Biochemist: One lysine on our target, a periplasmic heavy metal sensor from Bacteroidota, hydrogen-bonds to the starting minibinder's backbone in two places. Here are the sequences.

Target: MKNIFITIYLIVATFYLTNAQGPHHHGNYEQLKAQKVAFITERLDLTPNEAQLFWPLYNELEKKIDALKDDRRSLKQVCGKELESSTMSDKEIEVIADNFVKGQLQEAKLLEEYHLKFKKILPPRKILLLYHTENEFKRHLLHQIKGGGGKGHGANIGGVE

Starting binder: SPTFEELMEDASDQVQDIMNMATAFVEAGVPKDELFKVLEKEIIPLSDREMYQFLQANRKLLQ

Backbone model:
């Protein structure tokens, strides 16, 4: 038995602990992220070398996706208010609609950029399995809250109680 | 802890849309199993942060 898996686990855990150093914070979102790491690592059967290269890259992508969605959320909040008031010109509405579509294209281009980076470190089968496993993880979380989690009064889905 | 209204206010538009639909289904008396079949499809585009927002709001809605 090799101790490489223990070393990789400690490296990943240290990375998350360093990034989660907030004062007295009940950061149950961090528990959700830790569940995702375990779920993907197991399902893809990532080797220690693959995990060491993959996780920093995947985490970088997730941060960029979050930033893009934050920018689009701010734009949509303004648009919703303006449409309700009926104060916008047709040209202003057109610009907002164009920017919504451009935002979707930006996200797809970002995903393609990182897909190309994944191709350099994972075999094609594991890349396709990654995308399938992401969807499985979301369904897994959804079904945990549907069933009352088996621990209903102490639910452990990222600390969503 | 945040109220349902507070969670919705902070959530992305995509999460709000899904939760507005879920609220309508609950108010119409749609069985939980049927609602969750629909939700399985609607959550696929969500980021991890959006998924967390959704889980928080969904839990409060169904209590």
């Amino acid at each position: 038995m090799k101790n490489i898996f223990i070393t990789i686990y400690l490296i990943v855990a240290t990375f998350y602990l360093t990034n989660a150093q907030g004062p007295h914070h009940h950061g149950n979102y961090e528990q959700l992220k830790a569940q995702k790491v375990a779920f993907i690592t197991e399902r893809l059967d990532l080797t220690p070398n693959e995990a060491q290269l993959f996780w920093p890259l995947y985490n970088e992508l997730e941060k960029k996706i979050d930033a893009l969605k934050d920018d689009r959320r701010s734009l949509k909040q303004v648009c919703g208010k303006e449409l309700e008031s009926s104060t916008m010109s047709d040209k202003e509405i057109e610009v907002i609609a164009d920017n919504f579509v451009k935002g979707q294209l930006q996200e797809a281009k970002l995903l393609e950029e990182y897909h190309l980076k994944f191709k350099k470190i994972l075999p094609p089968r594991k890349i396709l399995l990654l995308y399938h496993t992401e969807n499985e993880f979301k369904r897994h979380l959804l079904h945990q809250i549907k069933g009352g989690g088996g621990k209903g009064h102490g639910a452990n889905i990222g600390g969503v109680e | 802890s945040p109220t349902f209204e507070e969670l919705m206010e902070d959530a992305s538009d995509q999460v709000q849309d899904i939760m507005n639909m879920a609220t309508a289904f609950v108010e119409a008396g749609v069985p939980k199993d049927e609602l969750f079949k629909v939700l399985e499809k609607e959550i696929i585009p969500l980021s991890d942060r959006e998924m967390y927002q959704f889980l928080q709001a969904n839990r409060k809605l169904l209590q």

Structural biologist: That is the target's Lys138. All structures and binding outcomes here are computed predictions, not laboratory measurements.

Biochemist: The first trial is K32R+L46W+D48G. What do the original residues touch?

Structural biologist: Binder Lys32 meets target Lys146, Leu46's backbone bonds to Lys138, and Asp48 contacts target Tyr29 and Lys36. Predicted affinity falls sharply. No reliable complex emerges, so I can't blame any single edit.

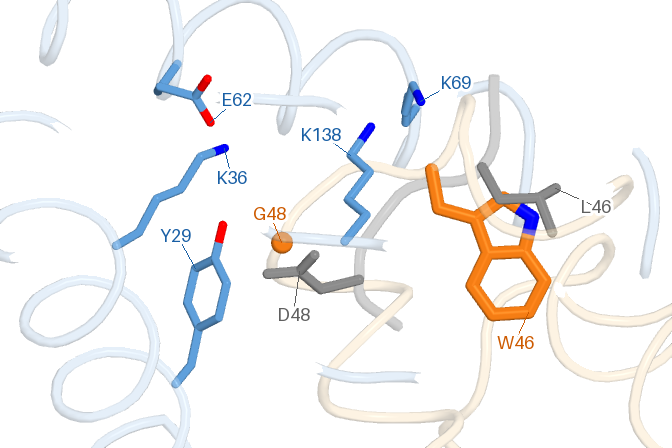
D48G and L46W near target Lys36 and Lys138, with old side chains gray, new ones orange and target residues blue. In every panel, a dashed line is a polar contact in that particular model; only those that persist from model to model count as bonds in the text.

Biochemist: What about Q14E, in the binder's second helix?

Structural biologist: Gln14 only grazes target Lys69. The modelled interaction is essentially unchanged. The glutamate finds no lasting partner, and the parent sequence stays.

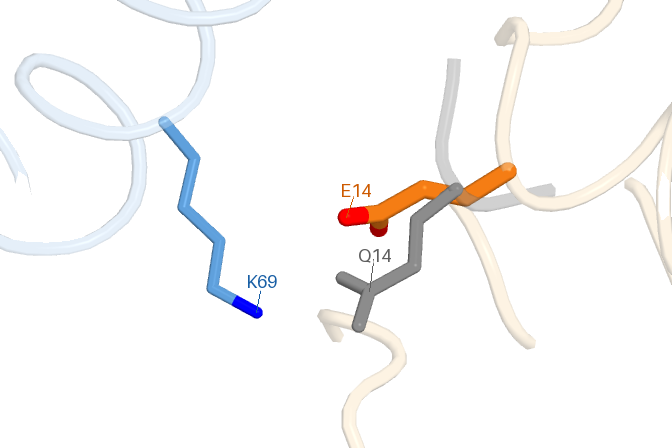
Q14E with target Lys69.

Biochemist: And Y52K, in the fourth helix?

Structural biologist: Tyr52 rests against target Asn28, Tyr29 and Leu32. This variant is a far poorer predicted binder. Lysine keeps the first two contacts but misses Leu32, probably lacking the ring's broad nonpolar face.

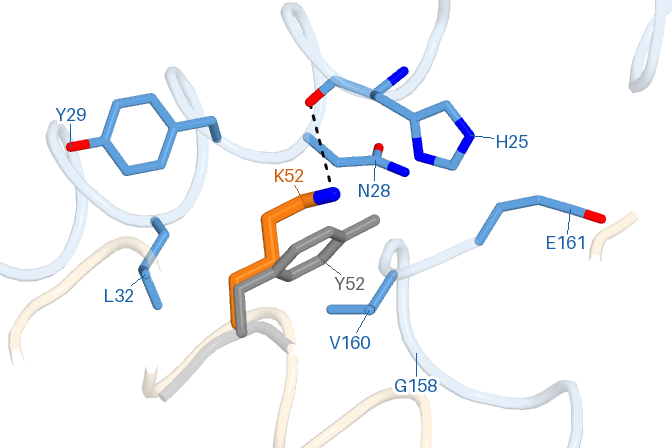
Y52K with target Asn28, Tyr29 and Leu32.

Biochemist: What does D48Y do in that helix?

Structural biologist: Asp48 forms a salt bridge with target Lys36 but sits near the like-charged Glu62. Predicted affinity rises, and this becomes the parent sequence. The tyrosine lies against target Lys36, Phe137 and Lys138 and hydrogen-bonds to Glu134's backbone. Added packing and relief from repulsion likely outweigh the lost salt bridge.

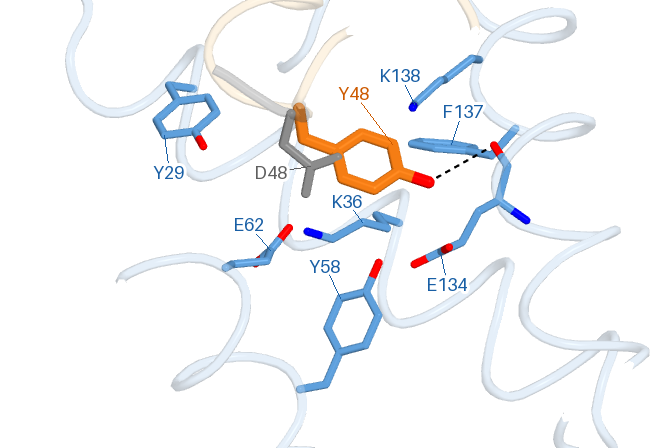
D48Y with target Lys36, Glu62, Glu134, Phe137 and Lys138.

Biochemist: Then S47T, in the loop just before it?

Structural biologist: Ser47 touches target Lys69. The modelled interaction gets much weaker. Threonine keeps that contact and even adds a hydrogen bond to target Asp66, so the contacts don't explain the drop. Perhaps a branched side chain strains the loop.

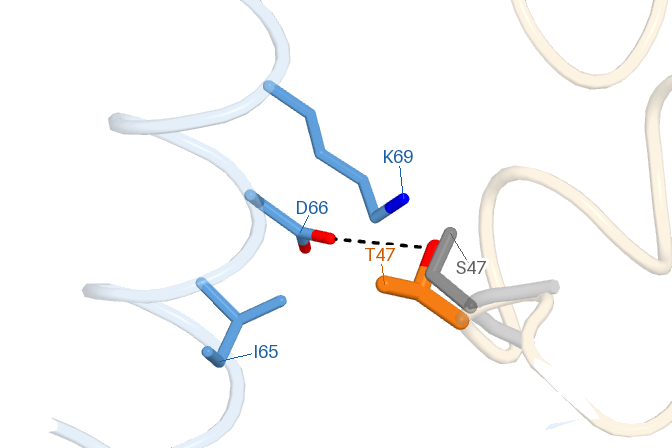
S47T with target Ile65, Asp66 and Lys69.

Biochemist: How does D10A+F25M+F36Y fare?

Structural biologist: Asp10 now just brushes target Arg73, Phe25 has no regular partner, and Phe36 lies on target Leu142 and Lys146. The result is expected to be a stronger binder, and all three edits carry forward. Those positions keep much the same contacts, while the backbones of binder Glu9 and Ala11 gain hydrogen bonds to Arg73. The credit can't be divided.

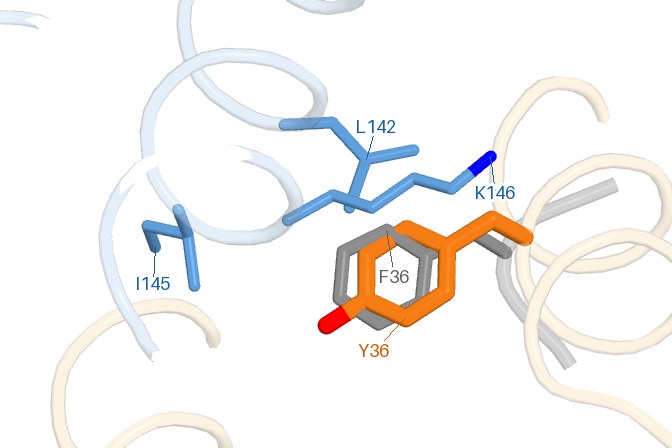
F36Y with target Leu142, Ile145 and Lys146.

Biochemist: What about I44E, in the third helix?

Structural biologist: Ile44 leans on target Asn135, and its backbone bonds to Lys138. Predicted affinity falls. Glutamate preserves both contacts, so the cause is unclear, though a charge may be costly to shield from water here.

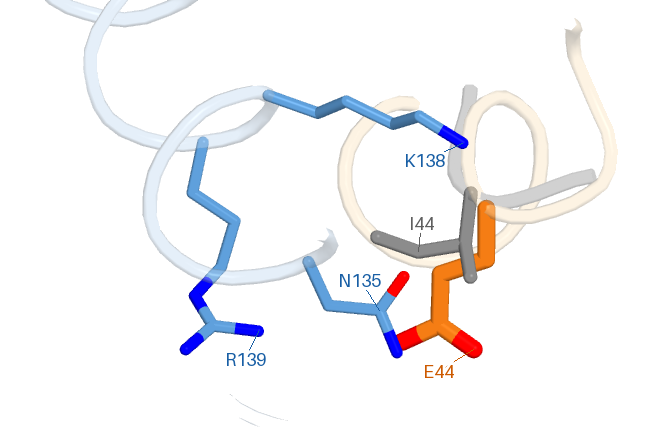
I44E with target Asn135, Lys138 and Arg139.

Biochemist: And E40H, a turn earlier?

Structural biologist: Glu40 touches target Leu142 and His143, hydrogen-bonding to the latter. This is expected to be a much weaker binder. Histidine retains only Leu142, and the binder's backbone bonds to Arg73 also go. The carboxylate probably suits His143 and the basic surface around it.

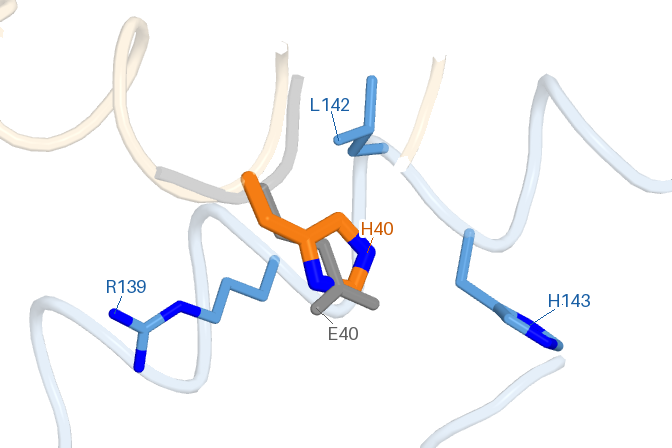
E40H with target Arg139, Leu142 and His143.

Biochemist: What happens with I43F?

Structural biologist: Ile43 nestles against target Lys138 and Leu142. Predicted affinity falls steeply. Phenylalanine keeps only Leu142 and the binder shifts, pulling its Phe54 off Leu142 and its Leu55 off Leu141. The ring seems too bulky for the space.

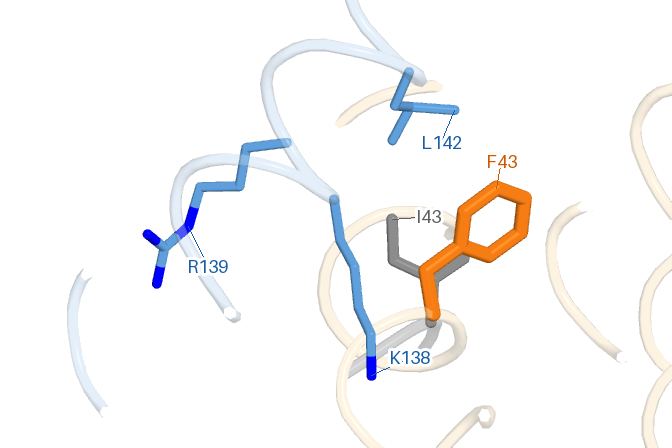
I43F with target Lys138, Arg139 and Leu142.

Biochemist: And N58L, late in the fourth helix?

Structural biologist: Asn58 makes only glancing contact with target Ile145. The modelled interaction gets stronger, so the edit joins the parent sequence. Leucine settles against Ile145, and its nonpolar side chain presumably matches that hydrophobic surface better than an amide does.

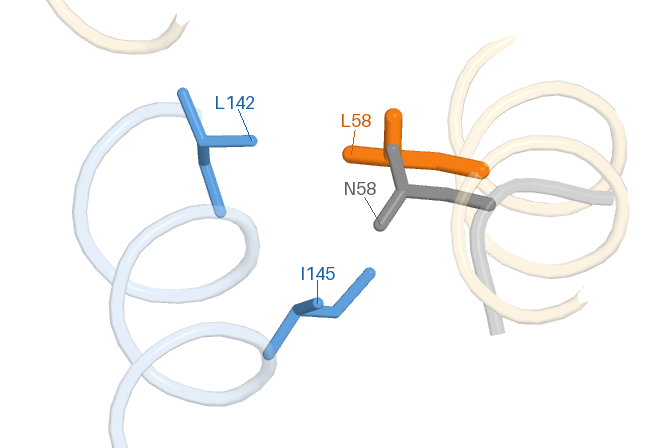
N58L with target Leu142 and Ile145.

Biochemist: What comes of Y36E+S47E+Y48K?

Structural biologist: Binder Tyr36 covers target Leu142 and Lys146, and Ser47 meets Lys69. Tyr48 now sits among target Lys36, Tyr58, Glu62, Phe137 and Lys138, hydrogen-bonding to Tyr58. The variant is a much poorer predicted binder. It docks differently, with salt bridges from Glu36 to target Lys146, Glu47 to Arg73, and Lys48 to Glu62 and Asp66. These apparently can't replace the aromatic packing, though no edit is isolated.

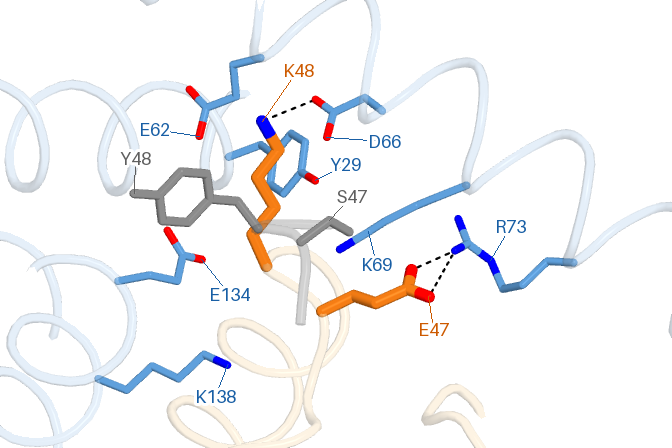
Y48K and S47E with target Glu62, Asp66, Lys69 and Arg73.

Biochemist: What about E9A, in the first helix?

Structural biologist: Glu9 bonds to target Arg73 through its backbone. Predicted affinity holds about level. Alanine makes the same bond, suggesting the side chain matters little. The parent sequence keeps Glu9.

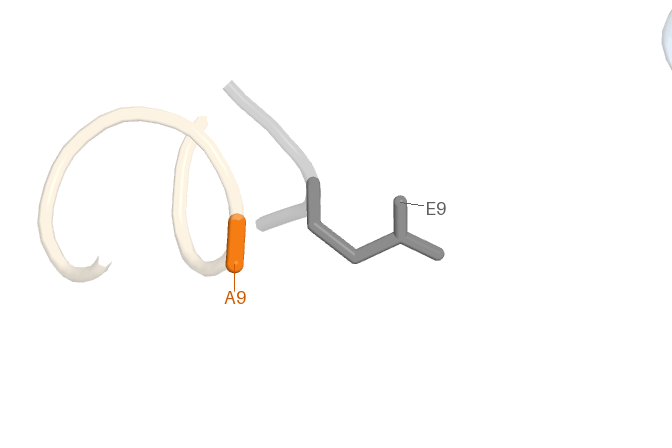
E9A, with no target residue close enough to draw.

Biochemist: And Y52L?

Structural biologist: Tyr52 still spans target Asn28, Tyr29 and Leu32. The modelled interaction gets weaker. Leucine, like lysine, misses Leu32, and binder Tyr48 loses its hold on target Tyr58. Being hydrophobic seems insufficient without the ring's reach.

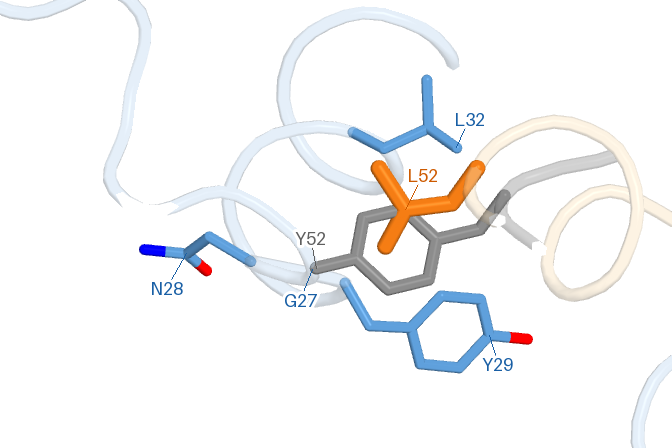
Y52L with target Asn28, Tyr29 and Leu32.

Biochemist: How about E9A+D13E+Y52G?

Structural biologist: Glu9 and Tyr52 have the contacts just described, and Asp13 skims target Gln77. Predicted affinity falls a long way. Glu13 reaches target Lys76, but Ala9 and Gly52 have no stable contacts, and Tyr48 again leaves Tyr58. Since E9A alone is neutral and other Tyr52 replacements hurt, I suspect the glycine, though D13E is never tested alone.

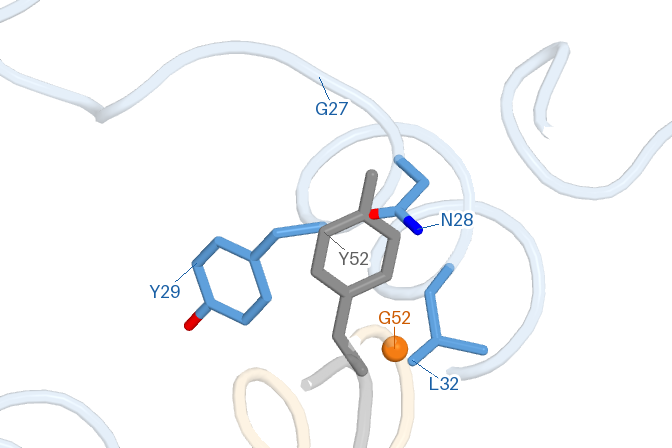
Y52G with target Asn28, Tyr29 and Leu32.

Biochemist: What does L46I do in the loop?

Structural biologist: Leu46 contacts target Lys138 through a backbone hydrogen bond. This is a poorer predicted binder. The bond survives, but binder Tyr48 trades target Tyr58 for Glu134's backbone, and Glu9 loses Arg73. Branching next to the backbone may subtly reshape the loop.

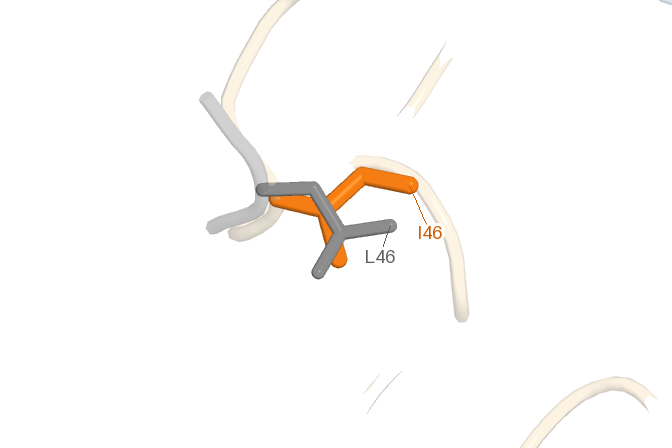
L46I, with no target residue near enough to show.

Biochemist: And R59K?

Structural biologist: Arg59 lies along target Ile145. The modelled interaction hardly changes. Lysine touches Ile145 only lightly, so that contact probably contributes little, and the arginine stays.

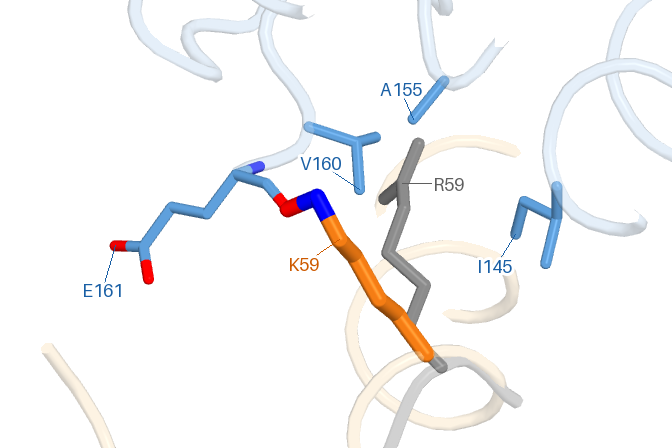
R59K with target Ile145, Ala155, Val160 and Glu161.

Biochemist: Which design is best overall?

Structural biologist: The one carrying D10A+F25M+F36Y+D48Y+N58L. It is expected to be a far stronger binder than the starting design, and its interface is predicted with confidence.

Best design: SPTFEELMEAASDQVQDIMNMATAMVEAGVPKDELYKVLEKEIIPLSYREMYQFLQALRKLLQ

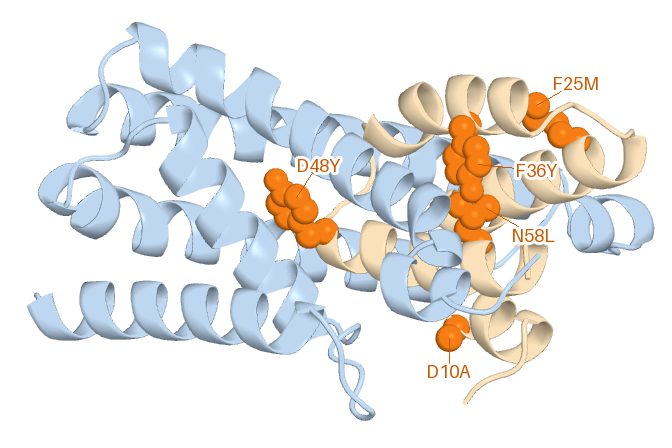
The final complex, with the target pale blue, the binder pale orange and side chains that differ from the start as orange spheres.

Biochemist: So what does this target want from a binder?

Structural biologist: The predictions favor an interface carried by the binder's third and fourth helices and their connecting loop. They favor tyrosine at 48, between target Tyr58, Phe137 and the lysines, and at 52, reaching Leu32. The target's Leu141, Leu142 and Ile145 form a hydrophobic patch, covered by binder Tyr36, Leu39, Ile43, Met51, Phe54, Leu55 and Leu58.

Among polar contacts, the predictions favor glutamate at 40, facing target His143. Binder Arg49 pairs with target Asp66 and Asp70, and Glu50 with Lys69, though neither is varied. The backbones of Ile44 and Leu46 hold target Lys138, and that region does best with Ile44, Leu46 and Ser47 intact.

The predictions argue against a bulky ring at 43, an acid at 44, branching beside the backbone at 46 or 47, and giving up aromatic packing for extra salt bridges.